# Antibody mutations against an Acinetobacter apis polyketide cyclase / dehydrase

The target is a polyketide cyclase / dehydrase and lipid transport protein from Acinetobacter apis, or possibly one domain of it.

Target sequence: MGIQAKRLESDVWSRLMIQVLKNLVHHMKKHLFSATINTQVIIDRPCDQVWQHFQSVSSHPHWNHFLHFDRFPTQVDEQISVTLNHHQHTFKMTPQVTQFSEGLLAWKGKLFIHGLFNGYHQFKCQAINKNSTLFTQSEYFSGLLVPLFYRQVIQPTQAHFEQMNHAFKHYLESHH

Starting antibody Fv, numbered sequentially along each chain: VH: QVQLQESGPGLVKPSQTLSLTCTVSAYSNSIIYYWNWIRQHPGKGLEWIGYINALGFTSYNPSLKSRVTISRDTSKNQFSLKLSSVTAADTAVYYCARERALEGAMSWGQGTTLTVSS VL: DIQMTQSPSSLSASVGDRVTITCRASQNVYNDLAWYQQKPGKVPKPLIYSGSNLQSGVPSRFSGSGSGTDFTLTISSLQPEDVATYFCHQLSYYGQTFGAGTKLELK

This is the structural model for those sequences.
Amino acid sequence: MGIQAKRLESDVWSRLMIQVLKNLVHHMKKHLFSATINTQVIIDRPCDQVWQHFQSVSSHPHWNHFLHFDRFPTQVDEQISVTLNHHQHTFKMTPQVTQFSEGLLAWKGKLFIHGLFNGYHQFKCQAINKNSTLFTQSEYFSGLLVPLFYRQVIQPTQAHFEQMNHAFKHYLESHH
Amino acid sequence: QVQLQESGPGLVKPSQTLSLTCTVSAYSNSIIYYWNWIRQHPGKGLEWIGYINALGFTSYNPSLKSRVTISRDTSKNQFSLKLSSVTAADTAVYYCARERALEGAMSWGQGTTLTVSS
Amino acid sequence: DIQMTQSPSSLSASVGDRVTITCRASQNVYNDLAWYQQKPGKVPKPLIYSGSNLQSGVPSRFSGSGSGTDFTLTISSLQPEDVATYFCHQLSYYGQTFGAGTKLELK
């Protein structure tokens, strides 16, 4: 049972790799595909408080059901462990932090070897006034496999970000 | 120009499995294409059945999911629909369609009428 | 499951009139909406994709607008060949659904 299953999986991977290479050659002279998701929410709380709570990983289980940090990063180039919940599946990844400052966290993650499908994720807090914050969550997808994962990964990410943003807004405006 | 042509039995008895094939002229196994099945019931609107993409990932209408299988045969430039345990409610015009990812545009086939009758 | 409410269900208009048809989604579908034209005995023809992008080969009198839950198809100056049924189609990750259609007739 196990030997035959491993052989079948190997044959499928070989055919998939051949198909990926054929598509790659076809598209190498055209362009890399990309897709951008931008979401935002207005939180009726001061920006420094919004960011302080976002940094508090211990609070996340109360509102953040999509994207789970093991710990909040402290510097650029740090690799962190992130768990994503998507359609009853859990995905673990180790993105590398690319931007880190007050009110800004960004990272780069990848799926598959050689960055054929990359995600550039950003969280941003910007004060609208002293009592109101614009919280922005965005993702830039790039790579030759972007169209292949459009329906299964890219489209659902829009909804997940909006749900997460609104849950965070609700949590802060109800408790703090 | 892509052209899509559905083929199938035209008439199927209740409880049988419906099998339709879409043959695609100027076929491209490009990762940007999603291969869809859609049907239109007599006197009613359109109903999406499901799709399959270049790596064989599928997604099905939840109301049909337990009875639907979509598959590809890239060597024959074809993709197929199987719908099991059919009833008179499955009588419809069945269309295949090619969708371009990120743009959402569909190029439709001519459609084939399927009647479920004793 | 996202319901698409399309209105009106039918309308009559004269050549040269500006015609508007609306679709409302039961929840946010972002810009994942397309419009189709279907003439009697013919297959649906794509008009608009991603809410507002005109399909290649479609006359410029057709336009789409809206995002989120409210979408509009506009024909700026109705022509006799525009007699058809028009459908919206949402294609978000929740599954795909179609509007019930709007039958457009000449007065």
């Amino acid at each position: 049972m196990g030997i035959q299953a491993k052989r079948l999986e190997s044959d499928v991977w070989s055919r998939l790799m051949i198909q990926v290479l054929k598509n790659l050659v076809h598209h190498m002279k055209k362009h890399l595909f990309s897709a951008t998701i931008n979401t935002q929410v207005i939180i009726d709380r001061p920006c420094d408080q919004v960011w302080q709570h976002f940094q508090s990983v211990s609070s996340h289980p109360h509102w953040n059901h999509f994207l789970h940090f093991d710990r909040f990063p402290t510097q650029v180039d740090e690799q962190i462990s992130v768990t994503l919940n998507h359609h009853q599946h859990t995905f673990k990844m180790t993105p590398q932090v690319t931007q880190f400052s007050e009110g800004l966290l960004a990272w780069k993650g990848k799926l598959f070897i050689h960055g054929l499908f990359n995600g550039y994720h950003q969280f941003k807090c910007q004060a609208i006034n002293k009592n109101s914050t614009l919280f922005t969550q965005s993702e830039y997808f790039s790579g030759l496999l972007v169209p292949l994962f459009y329906r299964q990964v890219i489209q659902p990410t829009q909804a997940h970000f909006e749900q997460m943003n609104h849950a965070f807004k609700h949590y802060l405006e109800s408790h703090h | 120009q892509v052209q899509l042509q559905e083929s199938g039995p035209g008439l199927v008895k209740p409880s049988q499995t419906l099998s339709l094939t879409c043959t695609v002229s100027a076929y491209s196994n490009s990762i940007i294409y999603y291969w869809n099945w859609i049907r239109q019931h007599p006197g009613k609107g359109l109903e999406w059945i499901g799709y399959i993409n270049a790596l064989g990932f599928t997604s099905y209408n939840p109301s049909l999911k337990s009875r639907v299988t979509i598959s590809r045969d890239t060597s024959k430039n074809q993709f197929s629909l199987k719908l099991s345990s059919v009833t008179a409610a499955d009588t419809a015009v069945y269309y295949c369609a090619r969708e371009r990812a990120l743009e959402g545009a569909m190029s439709w086939g001519q459609g084939t009428t399927l009647t479920v009758s004793s | 499951d996202i319901q698409m409410t399309q209105s009106p269900s039918s309308l009559s208009a004269s050549v040269g009139d500006r015609v508007t048809i609306t679709c409302r989604a039961s929840q946010n579908v972002y810009n994942d909406l397309a419009w189709y034209q279907q003439k009697p005995g013919k297959v649906p023809k794509p008009l608009i994709y991603s809410g507002s992008n005109l399909q290649s080969g479609v006359p410029s009198r057709f336009s789409g607008s809206g995002s989120g839950t409210d979408f509009t198809l506009t024909i700026s100056s109705l022509q006799p060949e525009d007699v058809a049924t028009y459908f919206c189609h949402q294609l978000s990750y929740y599954g795909q659904t179609f509007g019930a259609g709007t039958k457009l007739e000449l007065k």

All structures and binding changes described here are computational predictions, and none has been confirmed by measurement.

## Light Y30L and L91E

With light Y30L and L91E, computed binding goes down sharply from the starting design, and no reliable pose emerges. Light Tyr30 in CDR-L1 rests against target Gln158 and Glu162 and hydrogen-bonds to the latter, which a leucine side chain cannot do. Light Leu91 in CDR-L3 lies against target Arg151, with backbone hydrogen bonds to Arg151 and Gln155. Glutamate might seem a natural partner for arginine, but burying its charge may be costly. The starting design remains the current lead.

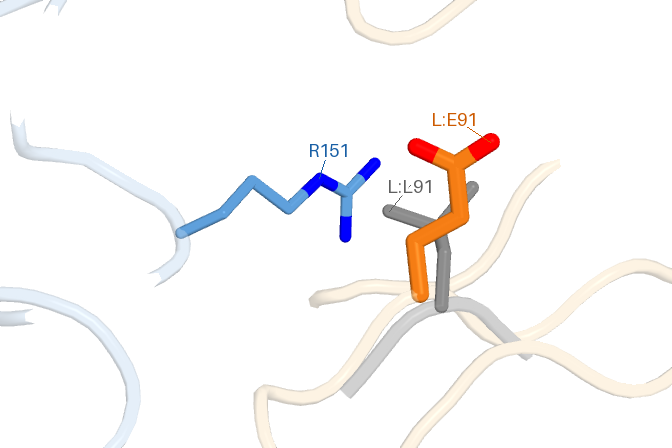
Light L91E beside target Arg151, with the old side chain in gray, the new one in orange and target residues in blue. Dashes in these pictures mark polar contacts in a single prediction; the discussion ignores those that don't recur across predictions.

## Heavy N29G and Y34W

Heavy N29G with Y34W, both in CDR-H1, is predicted to be severely damaging and is not kept. Heavy Asn29 has no stable target contact, whereas heavy Tyr34 hydrogen-bonds to the backbone of target Pro147 and Leu148 and leans on Arg151. The variant cannot be placed reliably. Tryptophan may be too bulky here, although glycine could also loosen the loop.

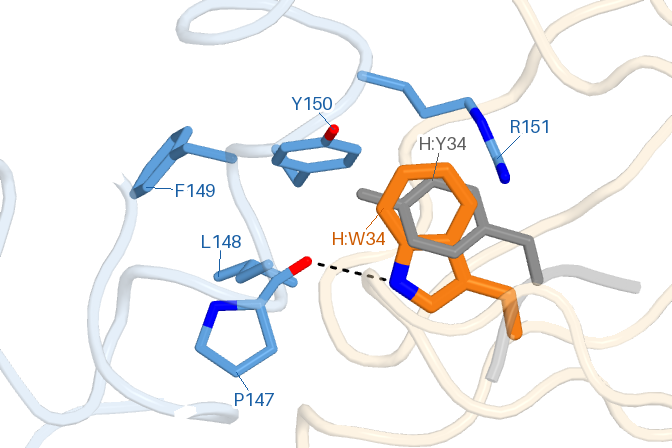
Heavy Y34W with target residues Pro147 through Arg151.

## Heavy S30T and Y34N

Computed binding goes up with heavy S30T and Y34N, making this variant the current lead. Heavy position 30 loses a marginal contact with target His27, and heavy Asn34 only grazes target Arg151, giving up the tyrosine's hydrogen bonds. Heavy Ile31 also leaves target Leu145.

The gains lie elsewhere: heavy Leu55 reaches target Phe149, and the backbones of heavy Thr58 and Ala101 hydrogen-bond to target Gln152 and Arg151, respectively. A smaller residue at 34 may let neighboring loops settle closer, which would also fit the result with tryptophan.

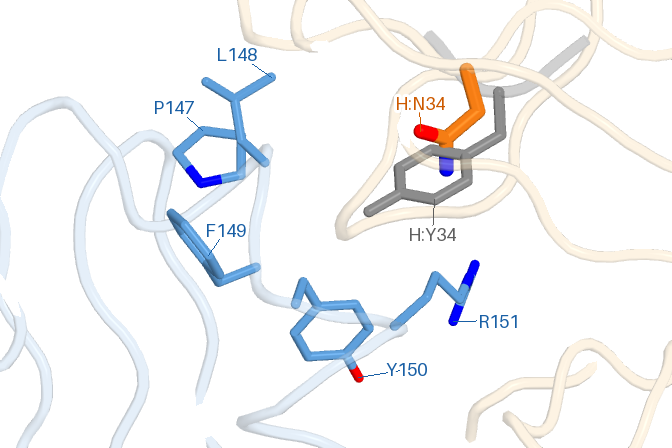
Heavy Y34N with target residues Pro147 through Arg151.

## Heavy R100W and light Y30Q

Pairing heavy R100W with light Y30Q sends computed binding far down, so the current lead stands. Heavy Arg100 in CDR-H3 only brushes target Leu32. Glutamine at light 30 can still form hydrogen bonds but lacks the ring that covers target Gln158 and Glu162. Without a dependable pose, the loss cannot be traced to either mutation.

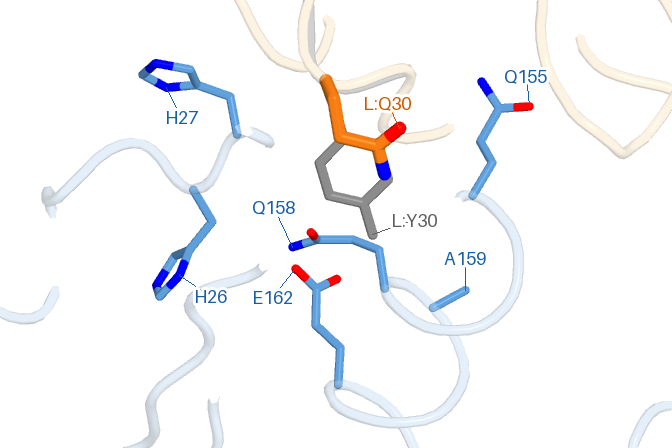
Light Y30Q near target His27, Gln158, Ala159 and Glu162.

## Heavy I31V and L55W, light D32V and Y93F

Together, heavy I31V and L55W and light D32V and Y93F are predicted to be highly damaging. The pose becomes uncertain, and all are discarded. In the current lead, heavy Ile31 and Leu55 cover a hydrophobic target patch of Phe33, Leu144, Leu148 and Phe149, while light Tyr93 meets target His87, Gln155 and Pro156. Light Asp32 forms salt bridges with target Lys30 and Arg151 and hydrogen bonds with Tyr150 and Gln155. Valine can supply none of these polar interactions, making it a plausible contributor.

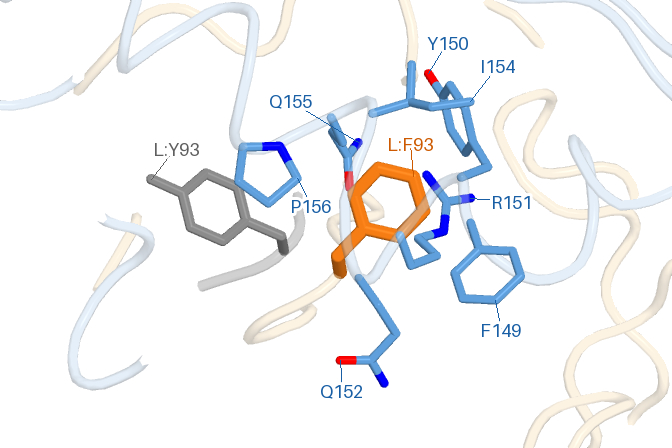
Light Y93F near target Arg151, Gln155 and Pro156.

## Heavy L55Y, light Y30D, N31Y and L91V

Computed binding goes down steeply when heavy L55Y joins light Y30D, N31Y and L91V. No trustworthy pose results, and the current lead is retained. A ring may crowd the site where heavy Leu55, in CDR-H2, meets target Leu148 and Phe149. Aspartate at light 30 would put a negative charge near target Glu162, and valine at light 91 may fit poorly against target Arg151. Light Asn31 makes only faint contact with target Met28 and Lys30, so the tyrosine's effect there is hard to judge.

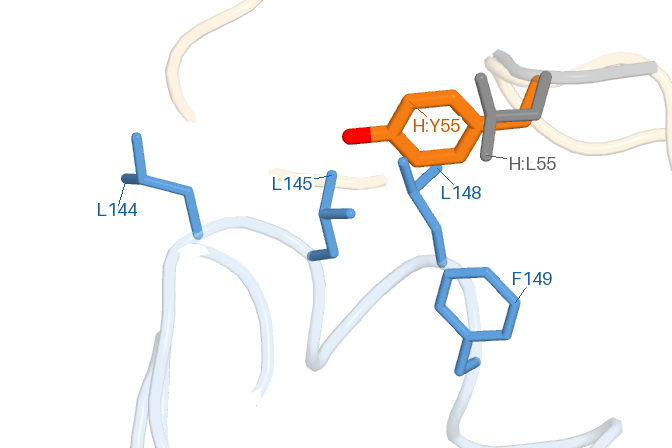
Heavy L55Y with target Leu144, Leu145, Leu148 and Phe149.

## Heavy I31V and Y51Q

Heavy I31V with Y51Q is predicted to be strongly damaging and is set aside, again without a reliable pose. Valine shortens the heavy side chain that reaches target Phe33, Leu144 and Leu148. Glutamine removes the ring of heavy Tyr51 in CDR-H2, which lies against target Arg151. Aromatic rings often pair well with arginine, so either loss could matter.

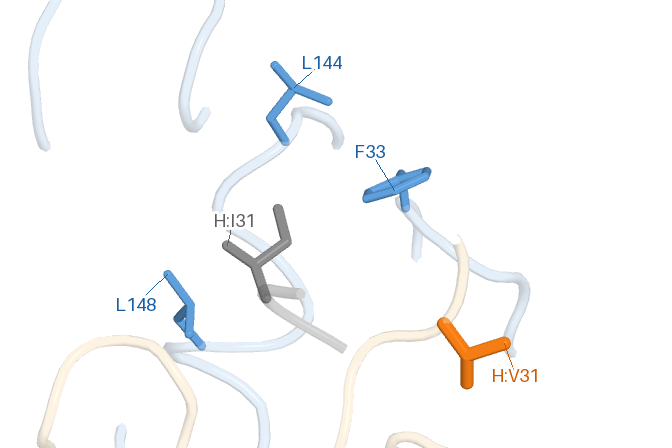
Heavy I31V with target Phe33, Leu144 and Leu148.

## Heavy F57I and light Y93W

The combination of heavy F57I and light Y93W is predicted to be advantageous and becomes the current lead. Heavy Ile57 in CDR-H2 keeps the phenylalanine's contacts with target Phe149 and Gln152. Light Trp93 likewise retains target His87, Gln155 and Pro156, including a backbone hydrogen bond to Gln155. The larger ring may cover this surface better, but the unchanged partners do not explain the gain.

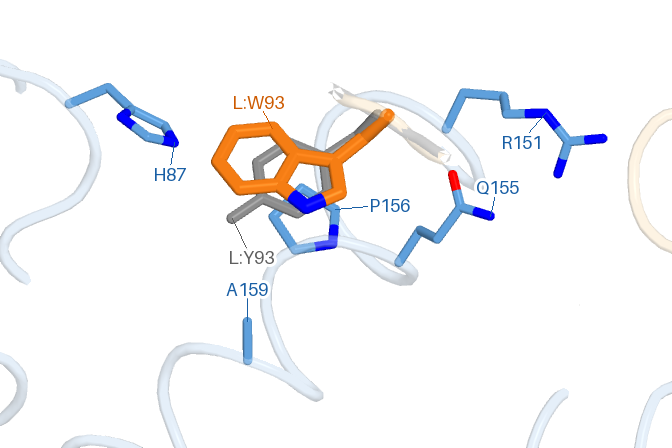
Light Y93W with target His87, Gln155, Pro156 and Ala159.

## Heavy N53S and light S50T

After heavy N53S and light S50T, computed binding goes down a long way, and neither is carried forward. Heavy Asn53 in CDR-H2 touches target Leu148 and hydrogen-bonds to its backbone, while light Ser50 in CDR-L2 has no persistent contact. Serine may be too short to keep that bond, though the variant's pose is too uncertain to tell.

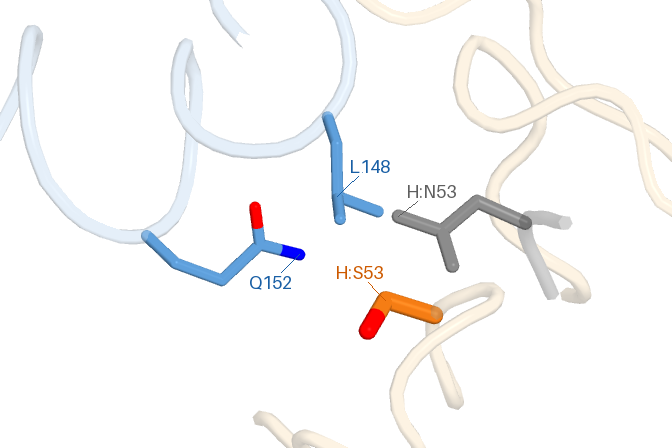
Heavy N53S with target Leu148 and Gln152.

## Heavy S59Y and light L91P

Heavy S59Y plus light L91P is predicted to be very damaging, yields no credible pose and leaves the current lead in place. Heavy Ser59 only skims target Gln152, and tyrosine adds considerable bulk there. Proline at light 91 removes the amide hydrogen and constrains the backbone, which could disturb its bonds to target Arg151 and Gln155.

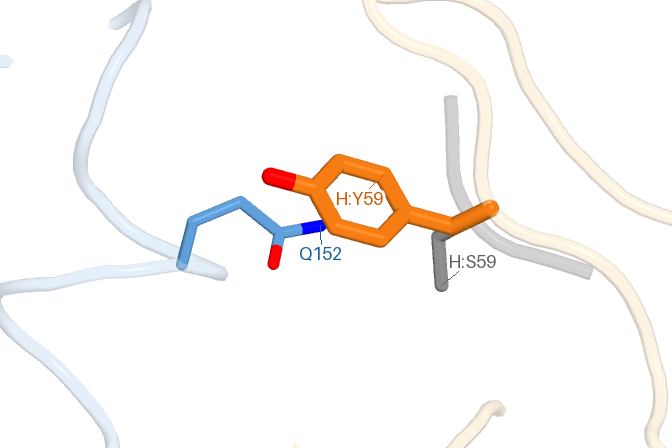
Heavy S59Y beside target Gln152.

## Light L91W and S92N

Light L91W and S92N make computed binding go up, and both enter the current lead. Light Trp91 lies against target Arg151 and Gln155, keeping the backbone bond to Gln155 but not the one to Arg151. Light Asn92, like the serine, only grazes Gln155. Heavy Arg100 gains a backbone hydrogen bond to target Arg151, while light Asp32 loses its bond to target Tyr150. Set against the glutamate, valine and proline variants, this suggests that light 91 suits a sizable hydrophobic residue that leaves the backbone free.

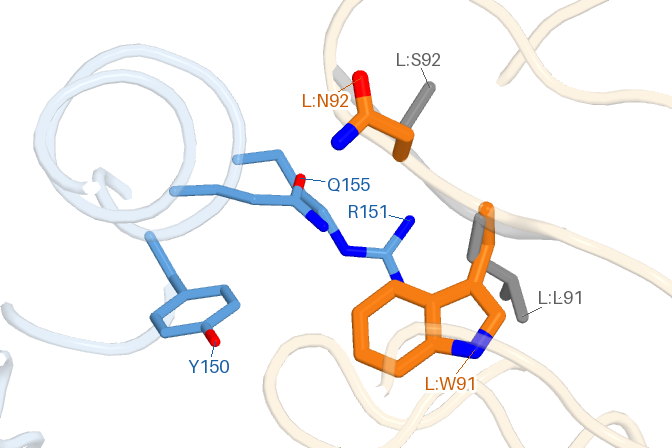
Light L91W and S92N with target Tyr150, Arg151 and Gln155.

## Heavy L102M, light G51A, W91L and Y94E

Heavy L102M with light G51A, W91L and Y94E is predicted to be advantageous, and the set is adopted. Heavy Met102 in CDR-H3 keeps the leucine's contacts with target Pro147 and Tyr150, extends to Val146 and Lys30, and forms a backbone hydrogen bond to Lys30. Its longer, flexible side chain plausibly fills this site better.

Light Leu91 returns and restores its backbone bond to target Arg151, while heavy Arg100 and Ala101 lose theirs. Light Glu94 touches target His87, where the tyrosine had no lasting contact, and light Trp93 gains a hydrogen bond to that histidine. Light Ala51, like the glycine, makes no stable contact. No mutation can be credited alone.

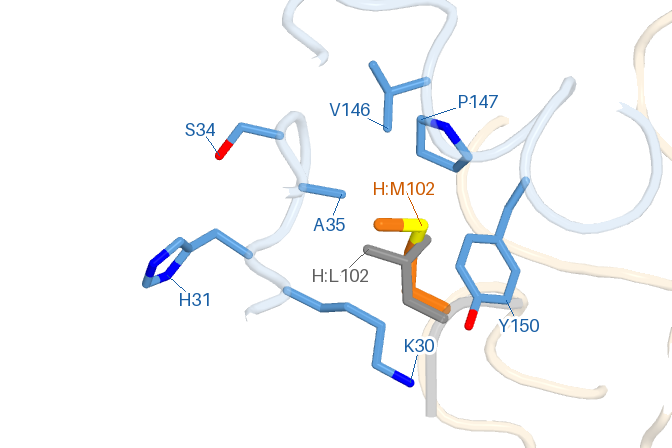
Heavy L102M with target Lys30, Val146, Pro147 and Tyr150.

## Heavy A54F and R100Y

Computed binding goes down with heavy A54F and R100Y, and the current lead is unchanged. Heavy Phe54 turns a glancing contact with target Leu148 into a full one, while heavy Tyr100 loses the arginine's slight contact with target Leu32. These changes do not explain the decline, but they show that added hydrophobic contact need not improve a prediction.

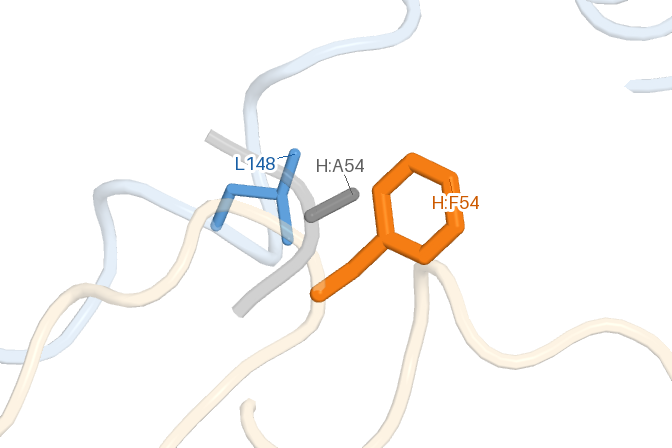
Heavy A54F beside target Leu148.

## Heavy I32G and light Y30G

Heavy I32G with light Y30G is predicted to be damaging and is not retained. Heavy Ile32 rests on target Leu32 and Phe33, whereas glycine only brushes Leu32 and Pro147. Light Gly30 gives up the tyrosine's contacts with target Gln158, Ala159 and Glu162, including the hydrogen bond. Light Asp32 regains its links to target Tyr150 and Arg151, apparently without compensating. The pose survives, so light Tyr30 seems useful but not indispensable in this design.

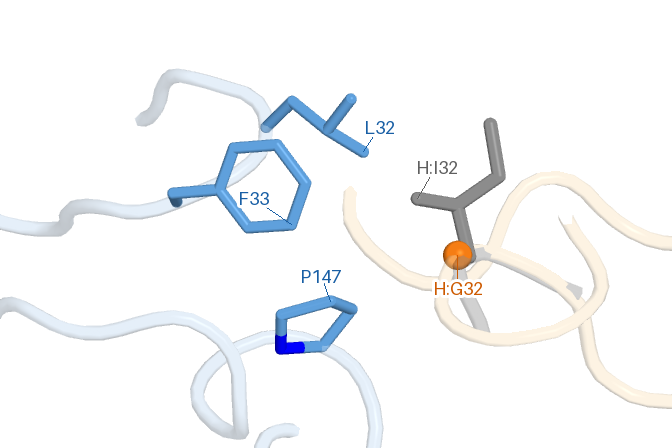
Heavy I32G with target Leu32, Phe33 and Pro147.

## The resulting design and the target's preferences

The best design comes from the step that introduces heavy Met102. It carries heavy S30T, Y34N, F57I and L102M and light G51A, S92N, Y93W and Y94E. Its computed binding is far above that of the start, and its interface is modelled with confidence.

Final sequence: VH: QVQLQESGPGLVKPSQTLSLTCTVSAYSNTIIYNWNWIRQHPGKGLEWIGYINALGITSYNPSLKSRVTISRDTSKNQFSLKLSSVTAADTAVYYCARERAMEGAMSWGQGTTLTVSS VL: DIQMTQSPSSLSASVGDRVTITCRASQNVYNDLAWYQQKPGKVPKPLIYSASNLQSGVPSRFSGSGSGTDFTLTISSLQPEDVATYFCHQLNWEGQTFGAGTKLELK

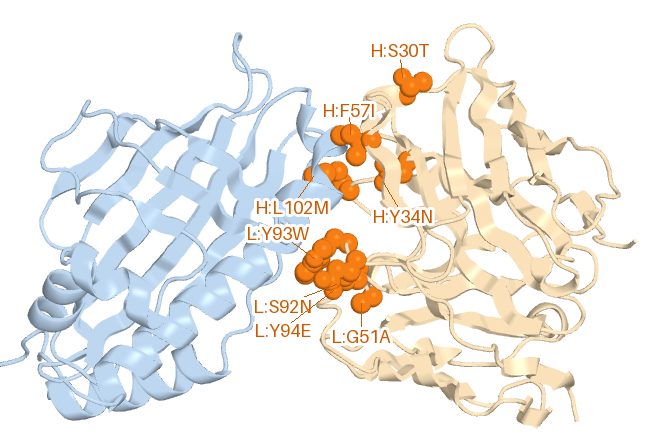
The whole final complex, with the target in pale blue, the binder in pale orange and side chains that differ from the start as orange spheres.

On the target's hydrophobic surface, the predictions favor aliphatic side chains: heavy Ile31 and Ile32 around Phe33, heavy Leu55 and Ile57 around Phe149, and heavy Met102 against Val146, Pro147 and Tyr150. Heavy Asn53 adds a hydrogen bond to the backbone of target Leu148.

Target Arg151 is central, met by the charge of heavy Glu99, the ring of heavy Tyr51 and a leucine or tryptophan at light 91. Nearby, the favored designs keep light Asp32 bonded to target Gln155 and use aromatic residues capable of hydrogen bonding: light Tyr30 at target Glu162 and light Trp93 at target His87.

The predictions disfavor variants with tryptophan at heavy 34, rings at heavy 55 or 100, shortened side chains at heavy 31, 32 or 53, glutamate, valine or proline at light 91, or the tested replacements of light Tyr30. Because every mutation is tested alongside others, these preferences remain inferences.